Side-chain replacements in a nanobody designed against a Kosakonia histidine kinase

Target sequence: MANSNAPSPSVSTDNQTDHTDEQRVIDEITLLLKAEKDAITNKEIILALIGRLEAENDVVQNDILRNALEMIVRVTPDDL

Starting nanobody (VHH) sequence: QVQLVESGGGLVQVGGSLRLSCVVSGSISVILSMGWYRQAPGKRREMVADISISDRTEYAGSVKGRFTISRDNAKKTSYLQMNNVKPEDTGVYYCRLRYLETYWGQGTQVTVSS

Folding the sequences together gives this model.
Amino acid sequence: MANSNAPSPSVSTDNQTDHTDEQRVIDEITLLLKAEKDAITNKEIILALIGRLEAENDVVQNDILRNALEMIVRVTPDDL
Amino acid sequence: QVQLVESGGGLVQVGGSLRLSCVVSGSISVILSMGWYRQAPGKRREMVADISISDRTEYAGSVKGRFTISRDNAKKTSYLQMNNVKPEDTGVYYCRLRYLETYWGQGTQVTVSS
């Protein structure tokens, strides 16, 4: 477990406000996934975010999860 | 099983209005984005409008100011309001949904007549 601490994917902000809470959630998920494997994909991060969103009832946390999803989805090809 | 059902297509006169609907059915709890694409005869399918999970919208330049995309999360439905339609808006309109995979509807015909 000790040999992969690569930083989380960062998403660009495009003249938007602070996304600190969204990035923290992405970083946390990335760290948890890296504890189980050396390499992870953006689709795995998306799947984890979907799982959290499905279980989240708090309005503020729900909004953070949706924004985090948008941040990752923007940089993830969808096989068009 | 995810299915997209479009409705609201048909014949509309130049300068008129039409509203397209796309209802998502099946076991999907999170929609990453929904959109509308169109294909005119002899042309490639092109993006018309898209709405993200955070309600950010994007439009093709040719429809900006005339078309509006929206969605109703409770009904899992996307709408395309088409105003001031032009002959070049004629084509088959396809609903697009992004989850982990991309899903397409079967299309609904829009024909703009003079």

The target is a histidine kinase from an unclassified Kosakonia, and the sequence may represent only one domain. The site comprises two helical stretches, Lys43 to Glu54 and Arg66 to Arg74, and the loop residues Thr76, Pro77 and Asp78. Among their charged and polar side chains, the helices present the nonpolar Ile46, Leu47, Ile50, Leu53, Leu69 and Val73.

In the starting complex, the binder's CDR1 touches both helical stretches, CDR2 lies against the second, and CDR3 reaches from the first to the loop. Numbering is sequential along each chain and follows no antibody scheme. All structures and binding outcomes here are predictions from modeled complexes, not measurements. Each variant is made from, and compared with, the best design so far, termed the incumbent.

(1) The p.Arg98His variant, altered in CDR3, is predicted to bind far less strongly than the incumbent. Binder Arg98 rests on target Val73 and Asp78, forms a salt bridge with Asp78, and hydrogen-bonds to the backbone of Thr76 and Pro77. The variant cannot be placed reliably, but histidine, shorter and mostly uncharged, probably cannot sustain this network. Arg98 stays.

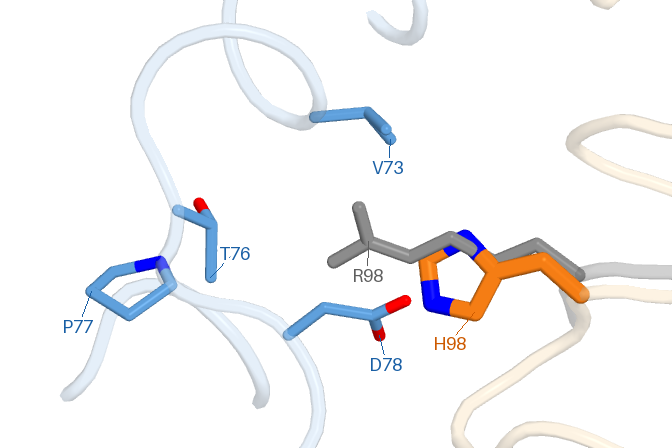
Close-up of p.Arg98His, with the old side chain gray, the new one orange, and target Val73, Thr76, Pro77 and Asp78 blue. Throughout, dashed lines are the polar contacts of just the one model drawn; the text goes by what most predictions agree on, which may be fewer bonds.

(2) Predicted affinity after p.Tyr99Ile, also in CDR3, stands far below that of the incumbent. Binder Tyr99 lies against target Ile50, whereas the variant yields no dependable binding geometry. Isoleucine is amply hydrophobic, so the difficulty may be its shape: branching at the β-carbon restricts the backbone of a loop. The replacement is dropped.

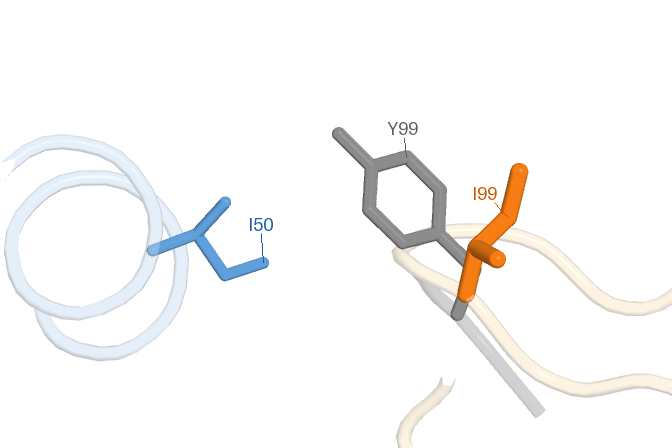
The p.Tyr99Ile replacement beside target Ile50.

(3) With p.Leu100Asn in CDR3, modeled binding is sharply down against the incumbent. Binder Leu100 covers target Ile46 and Leu47, and with asparagine the model finds no convincing arrangement. A polar amide is presumably a poor partner for two aliphatic side chains that offer it no hydrogen bonds. Leu100 is retained.

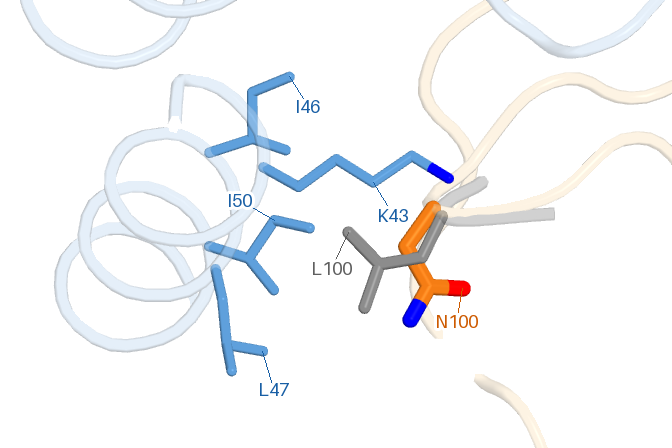
The p.Leu100Asn variant laid onto the earlier design's pose, with target Lys43, Ile46, Leu47 and Ile50.

(4) Should p.Tyr99Thr be adopted, the target is expected to be held far more weakly. The complex is too uncertain to show what replaces the tyrosine's contact with target Ile50. Threonine differs from isoleucine in size and polarity but shares its β-branch, which supports shape as the common problem. The incumbent is unchanged.

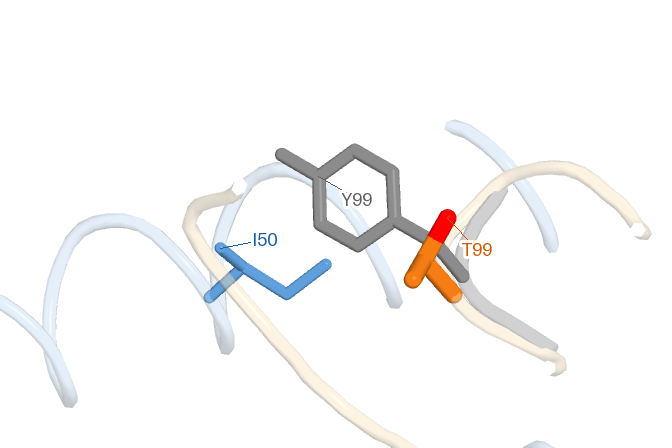
The p.Tyr99Thr variant superposed on the earlier design's pose, with target Ile50.

(5) The CDR2 replacement p.Ile53Asn likely gives a much poorer binder than the incumbent, according to the prediction. Binder Ile53 sits against target Arg66, Leu69 and Glu70; Asn53 has no trustworthy placement. Isoleucine probably suits the nonpolar surface formed by the leucine and the carbon stems of its charged neighbors, where an amide would be costly to bury. Ile53 remains.

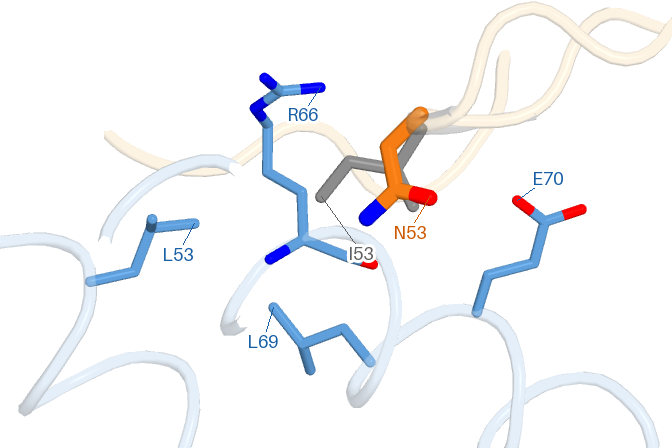
The p.Ile53Asn variant laid onto the earlier design's pose, with target Leu53, Arg66, Leu69 and Glu70.

(6) For p.Leu32Ile in CDR1, the computed effect on binding is unfavorable. Both isomers contact target Leu69 and Val73, but in the variant binder Ile53 loses touch with target Leu69. Moving the branch point may disturb how CDR1 and CDR2 fit together on this helix. Leu32 is kept.

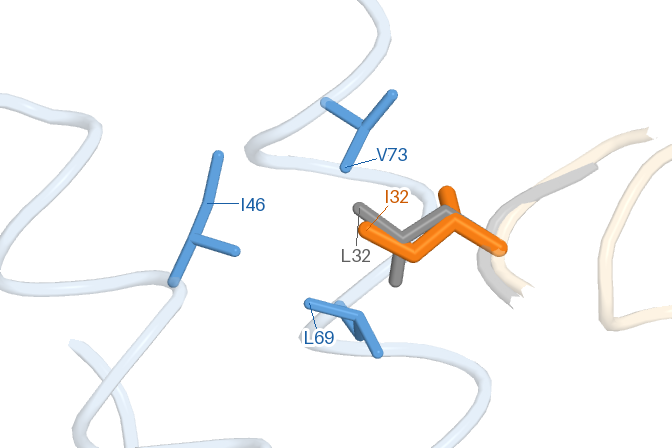
The p.Leu32Ile replacement with target Ile46, Leu69 and Val73.

(7) In the model, the p.Tyr99His variant seems to bind about as strongly as the incumbent. Histidine preserves the contact with target Ile50, although binder Arg98 loses its salt bridge to target Asp78. A smaller ring without a β-branch appears to be an adequate substitute. With no gain, it is not carried forward.

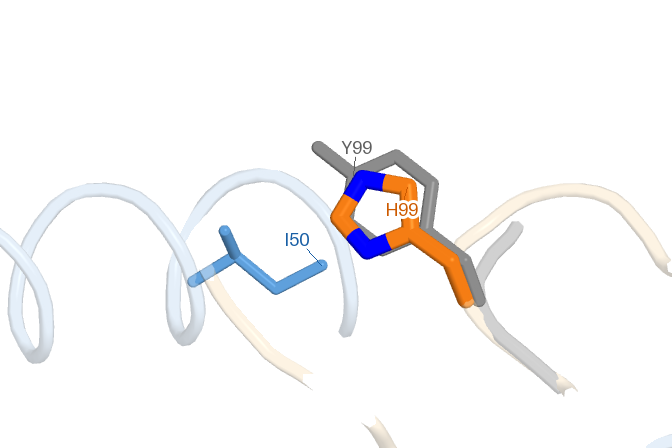
The p.Tyr99His replacement beside target Ile50.

(8) Computed affinity after p.Leu100Phe falls below that of the incumbent. Leucine contacts target Ile46 and Leu47, while phenylalanine contacts Lys43 and Leu47. The loss of Ile46 suggests that a broad, flat ring fits this patch less well, despite being hydrophobic. The variant is set aside.

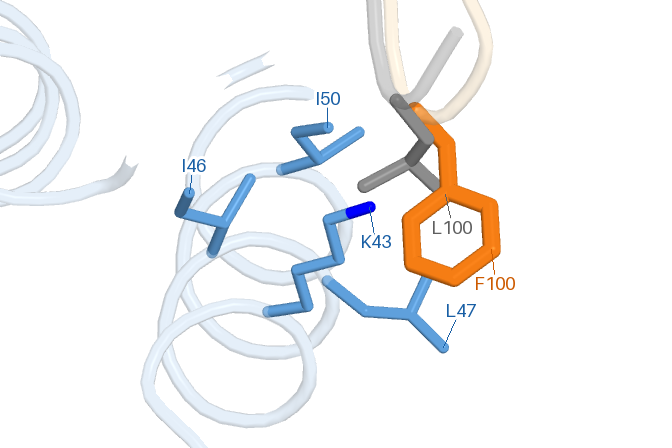
The p.Leu100Phe replacement with target Lys43, Ile46, Leu47 and Ile50.

(9) With p.Thr102His in CDR3, predicted binding is down relative to the incumbent. Binder Thr102 hydrogen-bonds to the backbone of target Asp78. Histidine instead bonds to that residue's side chain and rests against it, while binder Ile53 loses contact with target Leu69. The bulkier ring may gain local contact at the expense of fit elsewhere. Thr102 stays.

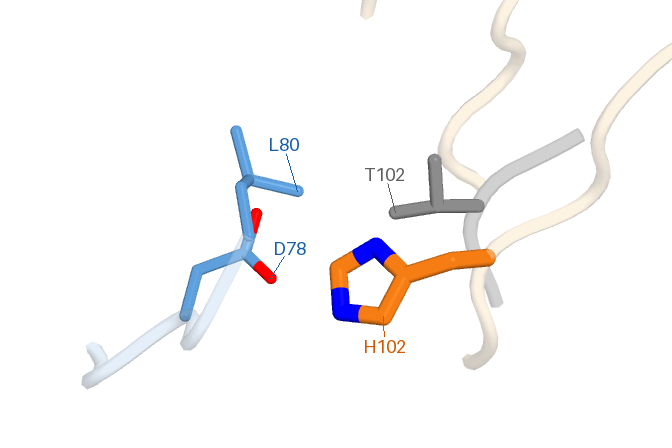
The p.Thr102His replacement with target Asp78 and Leu80.

(10) Should p.Ser54Val be adopted in CDR2, the target is predicted to be held more tightly. Serine hydrogen-bonds to target Asn67 and Glu70; valine gives up those bonds and nestles against Arg66, Asn67 and Glu70. Binder Leu100 also gains a backbone hydrogen bond to target Lys43. Surface hydrogen bonds compete with water, so covering this stretch of helix may be worth more. This variant becomes the incumbent.

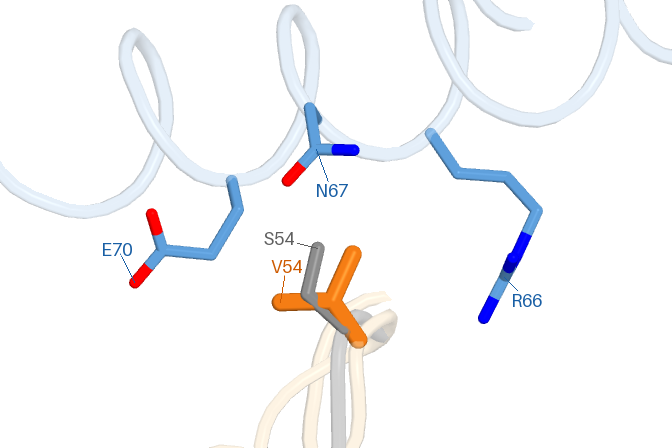
The p.Ser54Val replacement with target Arg66, Asn67 and Glu70.

(11) A binder carrying p.Glu101Arg in CDR3 is predicted to be on par with the incumbent. Glu101 has no persistent target contact, whereas arginine reaches target Leu80. Binder Thr102 gains a hydrogen bond to target Asp78, but binder Leu100 loses its backbone bond to target Lys43 and its contact with Ile46. Gains and losses plausibly cancel, and Glu101 is retained.

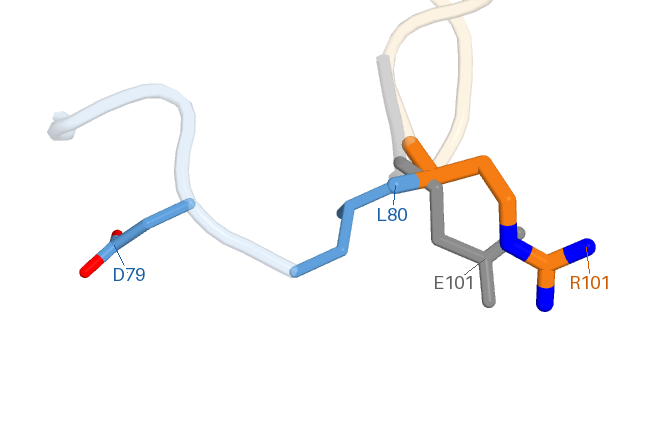
The p.Glu101Arg replacement with target Asp79 and Leu80.

(12) For p.Ser52Arg in CDR2, the predicted effect on binding is strongly unfavorable. In the incumbent, binder Ser52 only grazes target Glu70. Arginine forms a salt bridge with it, but the nanobody shifts, separating binder Val54 from target Arg66 and binder Arg98 from target Val73. The charge is complementary, yet there is probably too little room for so long a side chain. Ser52 is kept.

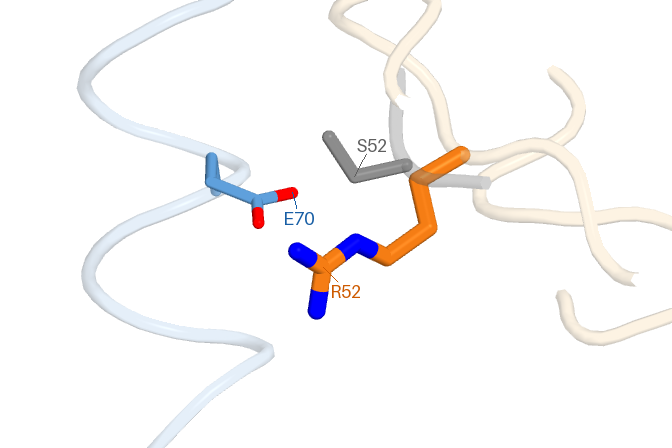
The p.Ser52Arg replacement beside target Glu70.

(13) The p.Ser52Asp variant appears, in the model, to bind less strongly than the incumbent. Aspartate presses against target Glu70, which serine scarcely meets, and binder Leu100 loses its backbone hydrogen bond to target Lys43. Repulsion between the neighboring carboxylates is the likely cause. With neither charge helping, the small, neutral serine remains.

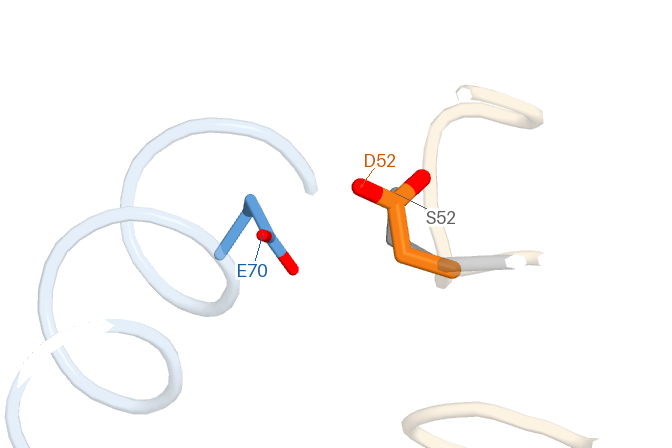
The p.Ser52Asp replacement beside target Glu70.

(14) Predicted affinity after p.Tyr99Met stands above that of the incumbent. Tyrosine contacts target Ile50, while methionine has no lasting target contact. Elsewhere, binder Leu32 now reaches target Ile50, binder Val30 meets target Glu54, and binder Glu101 forms a salt bridge with target Lys43. Binder Ser29 no longer rests on target Glu54, and the backbone bond from binder Leu100 to target Lys43 disappears. The benefit seems indirect: a flexible, unbranched side chain may let its neighbors settle closer. This variant, carrying Val54 and Met99, becomes the incumbent.

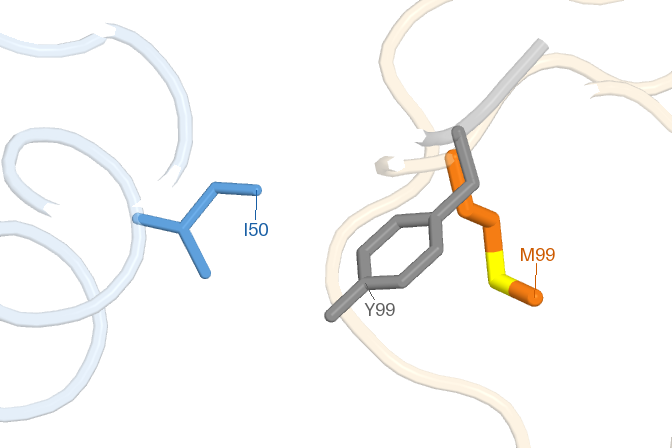
The p.Tyr99Met replacement beside target Ile50.

(15) With p.Val30Lys in CDR1, computed binding is down against the incumbent. Valine contacts target Ile50, Leu53 and Glu54. Lysine keeps the first two but forms no salt bridge with Glu54, and binder Leu100 loses contact with target Leu47. An unpaired charge probably sits poorly on this largely nonpolar surface. Val30 stays.

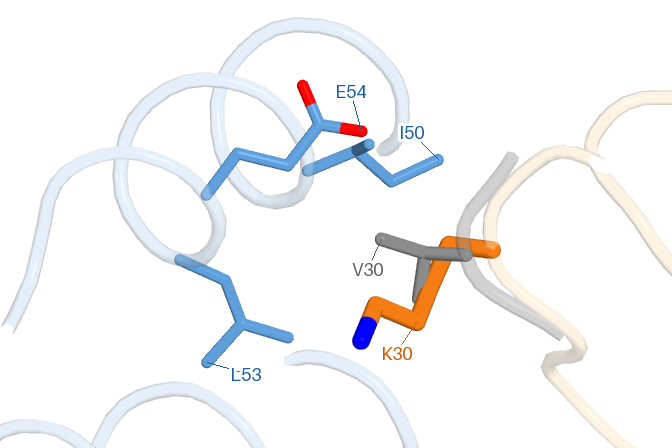
The p.Val30Lys replacement with target Ile50, Leu53 and Glu54.

(16) Should p.Leu100Val be adopted, the target is expected to be held more weakly. The incumbent's leucine spans target Lys43, Ile46 and Leu47, while valine touches only Lys43 and Leu47. One carbon shorter, it apparently cannot reach Ile46, the contact that phenylalanine also lacks. The replacement is dropped.

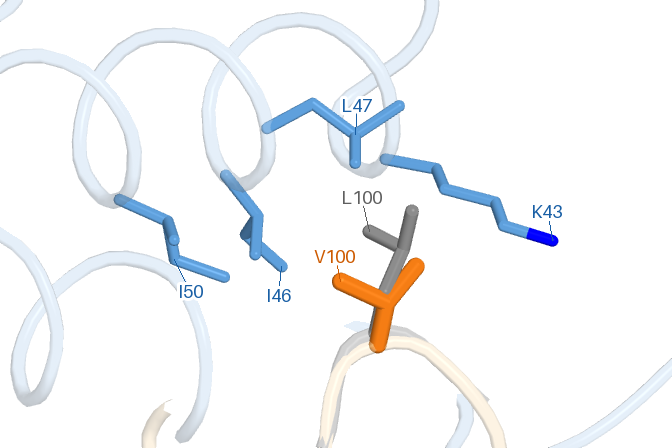
The p.Leu100Val replacement with target Lys43, Ile46, Leu47 and Ile50.

(17) The CDR3 replacement p.Arg96Tyr is predicted to give a far poorer binder than the incumbent. Binder Arg96 forms a salt bridge with target Asp78, and no reliable complex emerges with tyrosine. A neutral ring cannot reproduce that charge pairing, which may help anchor CDR3 to the target loop. Arg96 is retained.

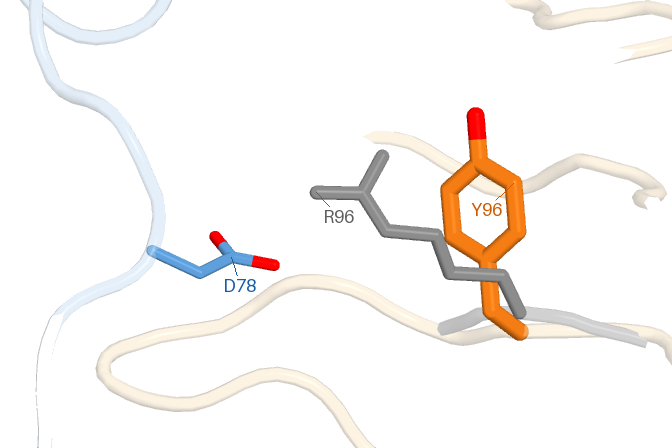
The p.Arg96Tyr variant superposed on the earlier design's pose, with target Asp78.

(18) For p.Leu100Gly, the modeled effect on binding is strongly unfavorable. Glycine removes the side chain that lies across target Lys43, Ile46 and Leu47, and the nanobody's position becomes uncertain. Lost hydrophobic burial and a more mobile loop could both contribute. The incumbent stands.

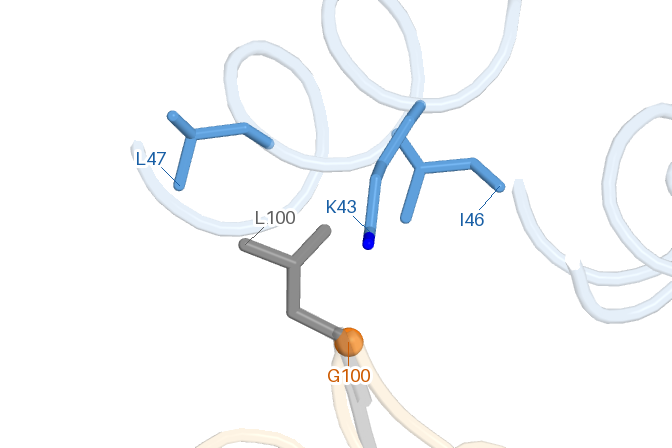
The p.Leu100Gly variant laid onto the earlier design's pose, with target Lys43, Ile46 and Leu47.

(19) The p.Val54Ser variant, which restores the starting residue, is predicted to bind less strongly than the incumbent. Valine's packing against target Arg66, Asn67 and Glu70 gives way to hydrogen bonds with the latter two. Binder Ser52 regains a hydrogen bond to target Glu70, while binder Thr102 loses one to target Asp78. Packing again seems to outweigh polar contacts here, now alongside Met99, and Val54 is kept.

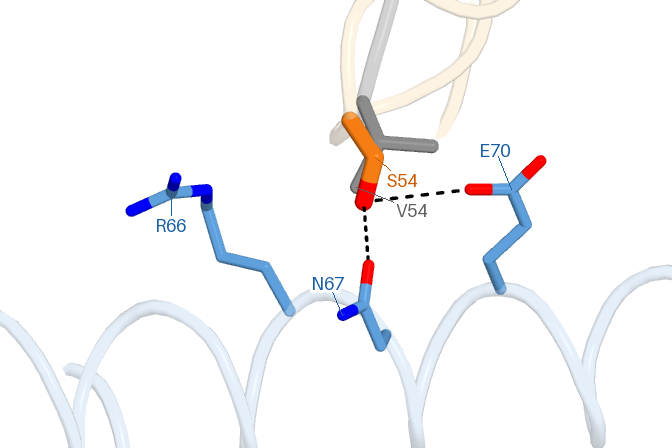
The p.Val54Ser replacement with target Arg66, Asn67 and Glu70.

The best design overall is variant 14, which carries p.Ser54Val and p.Tyr99Met. It is predicted to bind far better than the starting nanobody, with moderate confidence in the modeled interface.

Final sequence: QVQLVESGGGLVQVGGSLRLSCVVSGSISVILSMGWYRQAPGKRREMVADISIVDRTEYAGSVKGRFTISRDNAKKTSYLQMNNVKPEDTGVYYCRLRMLETYWGQGTQVTVSS

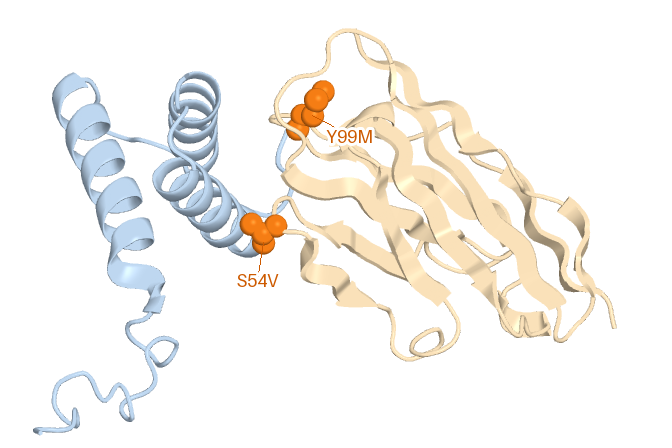
The whole final complex, with the target pale blue, the binder pale orange, and the side chains introduced by p.Ser54Val and p.Tyr99Met as orange spheres.

Against the target's helices, the predictions favor closely fitted aliphatic side chains. Binder Val30 and Leu32 together cover target Ile50, Leu53, Leu69 and Val73, while binder Ile53 and Val54 lie against target Arg66 and Glu70. Lysine at binder position 30, isoleucine at 32, asparagine at 53 and serine at 54 are all disfavored. At position 100, leucine spans target Lys43, Ile46 and Leu47; valine or phenylalanine costs predicted affinity, and asparagine or glycine costs much more.

At the target loop, the predictions favor binder Arg96 for its salt bridge to target Asp78, binder Arg98 for packing and hydrogen bonding to the loop backbone, and threonine over histidine at binder position 102. Charge matching alone is insufficient, however: beside target Glu70, binder position 52 does better with serine than with either aspartate or arginine. Binder position 99 favors flexible methionine, tolerates tyrosine or histidine, and fares badly with the β-branched residues tried. Its role may be to let other contacts form, including the salt bridge between binder Glu101 and target Lys43.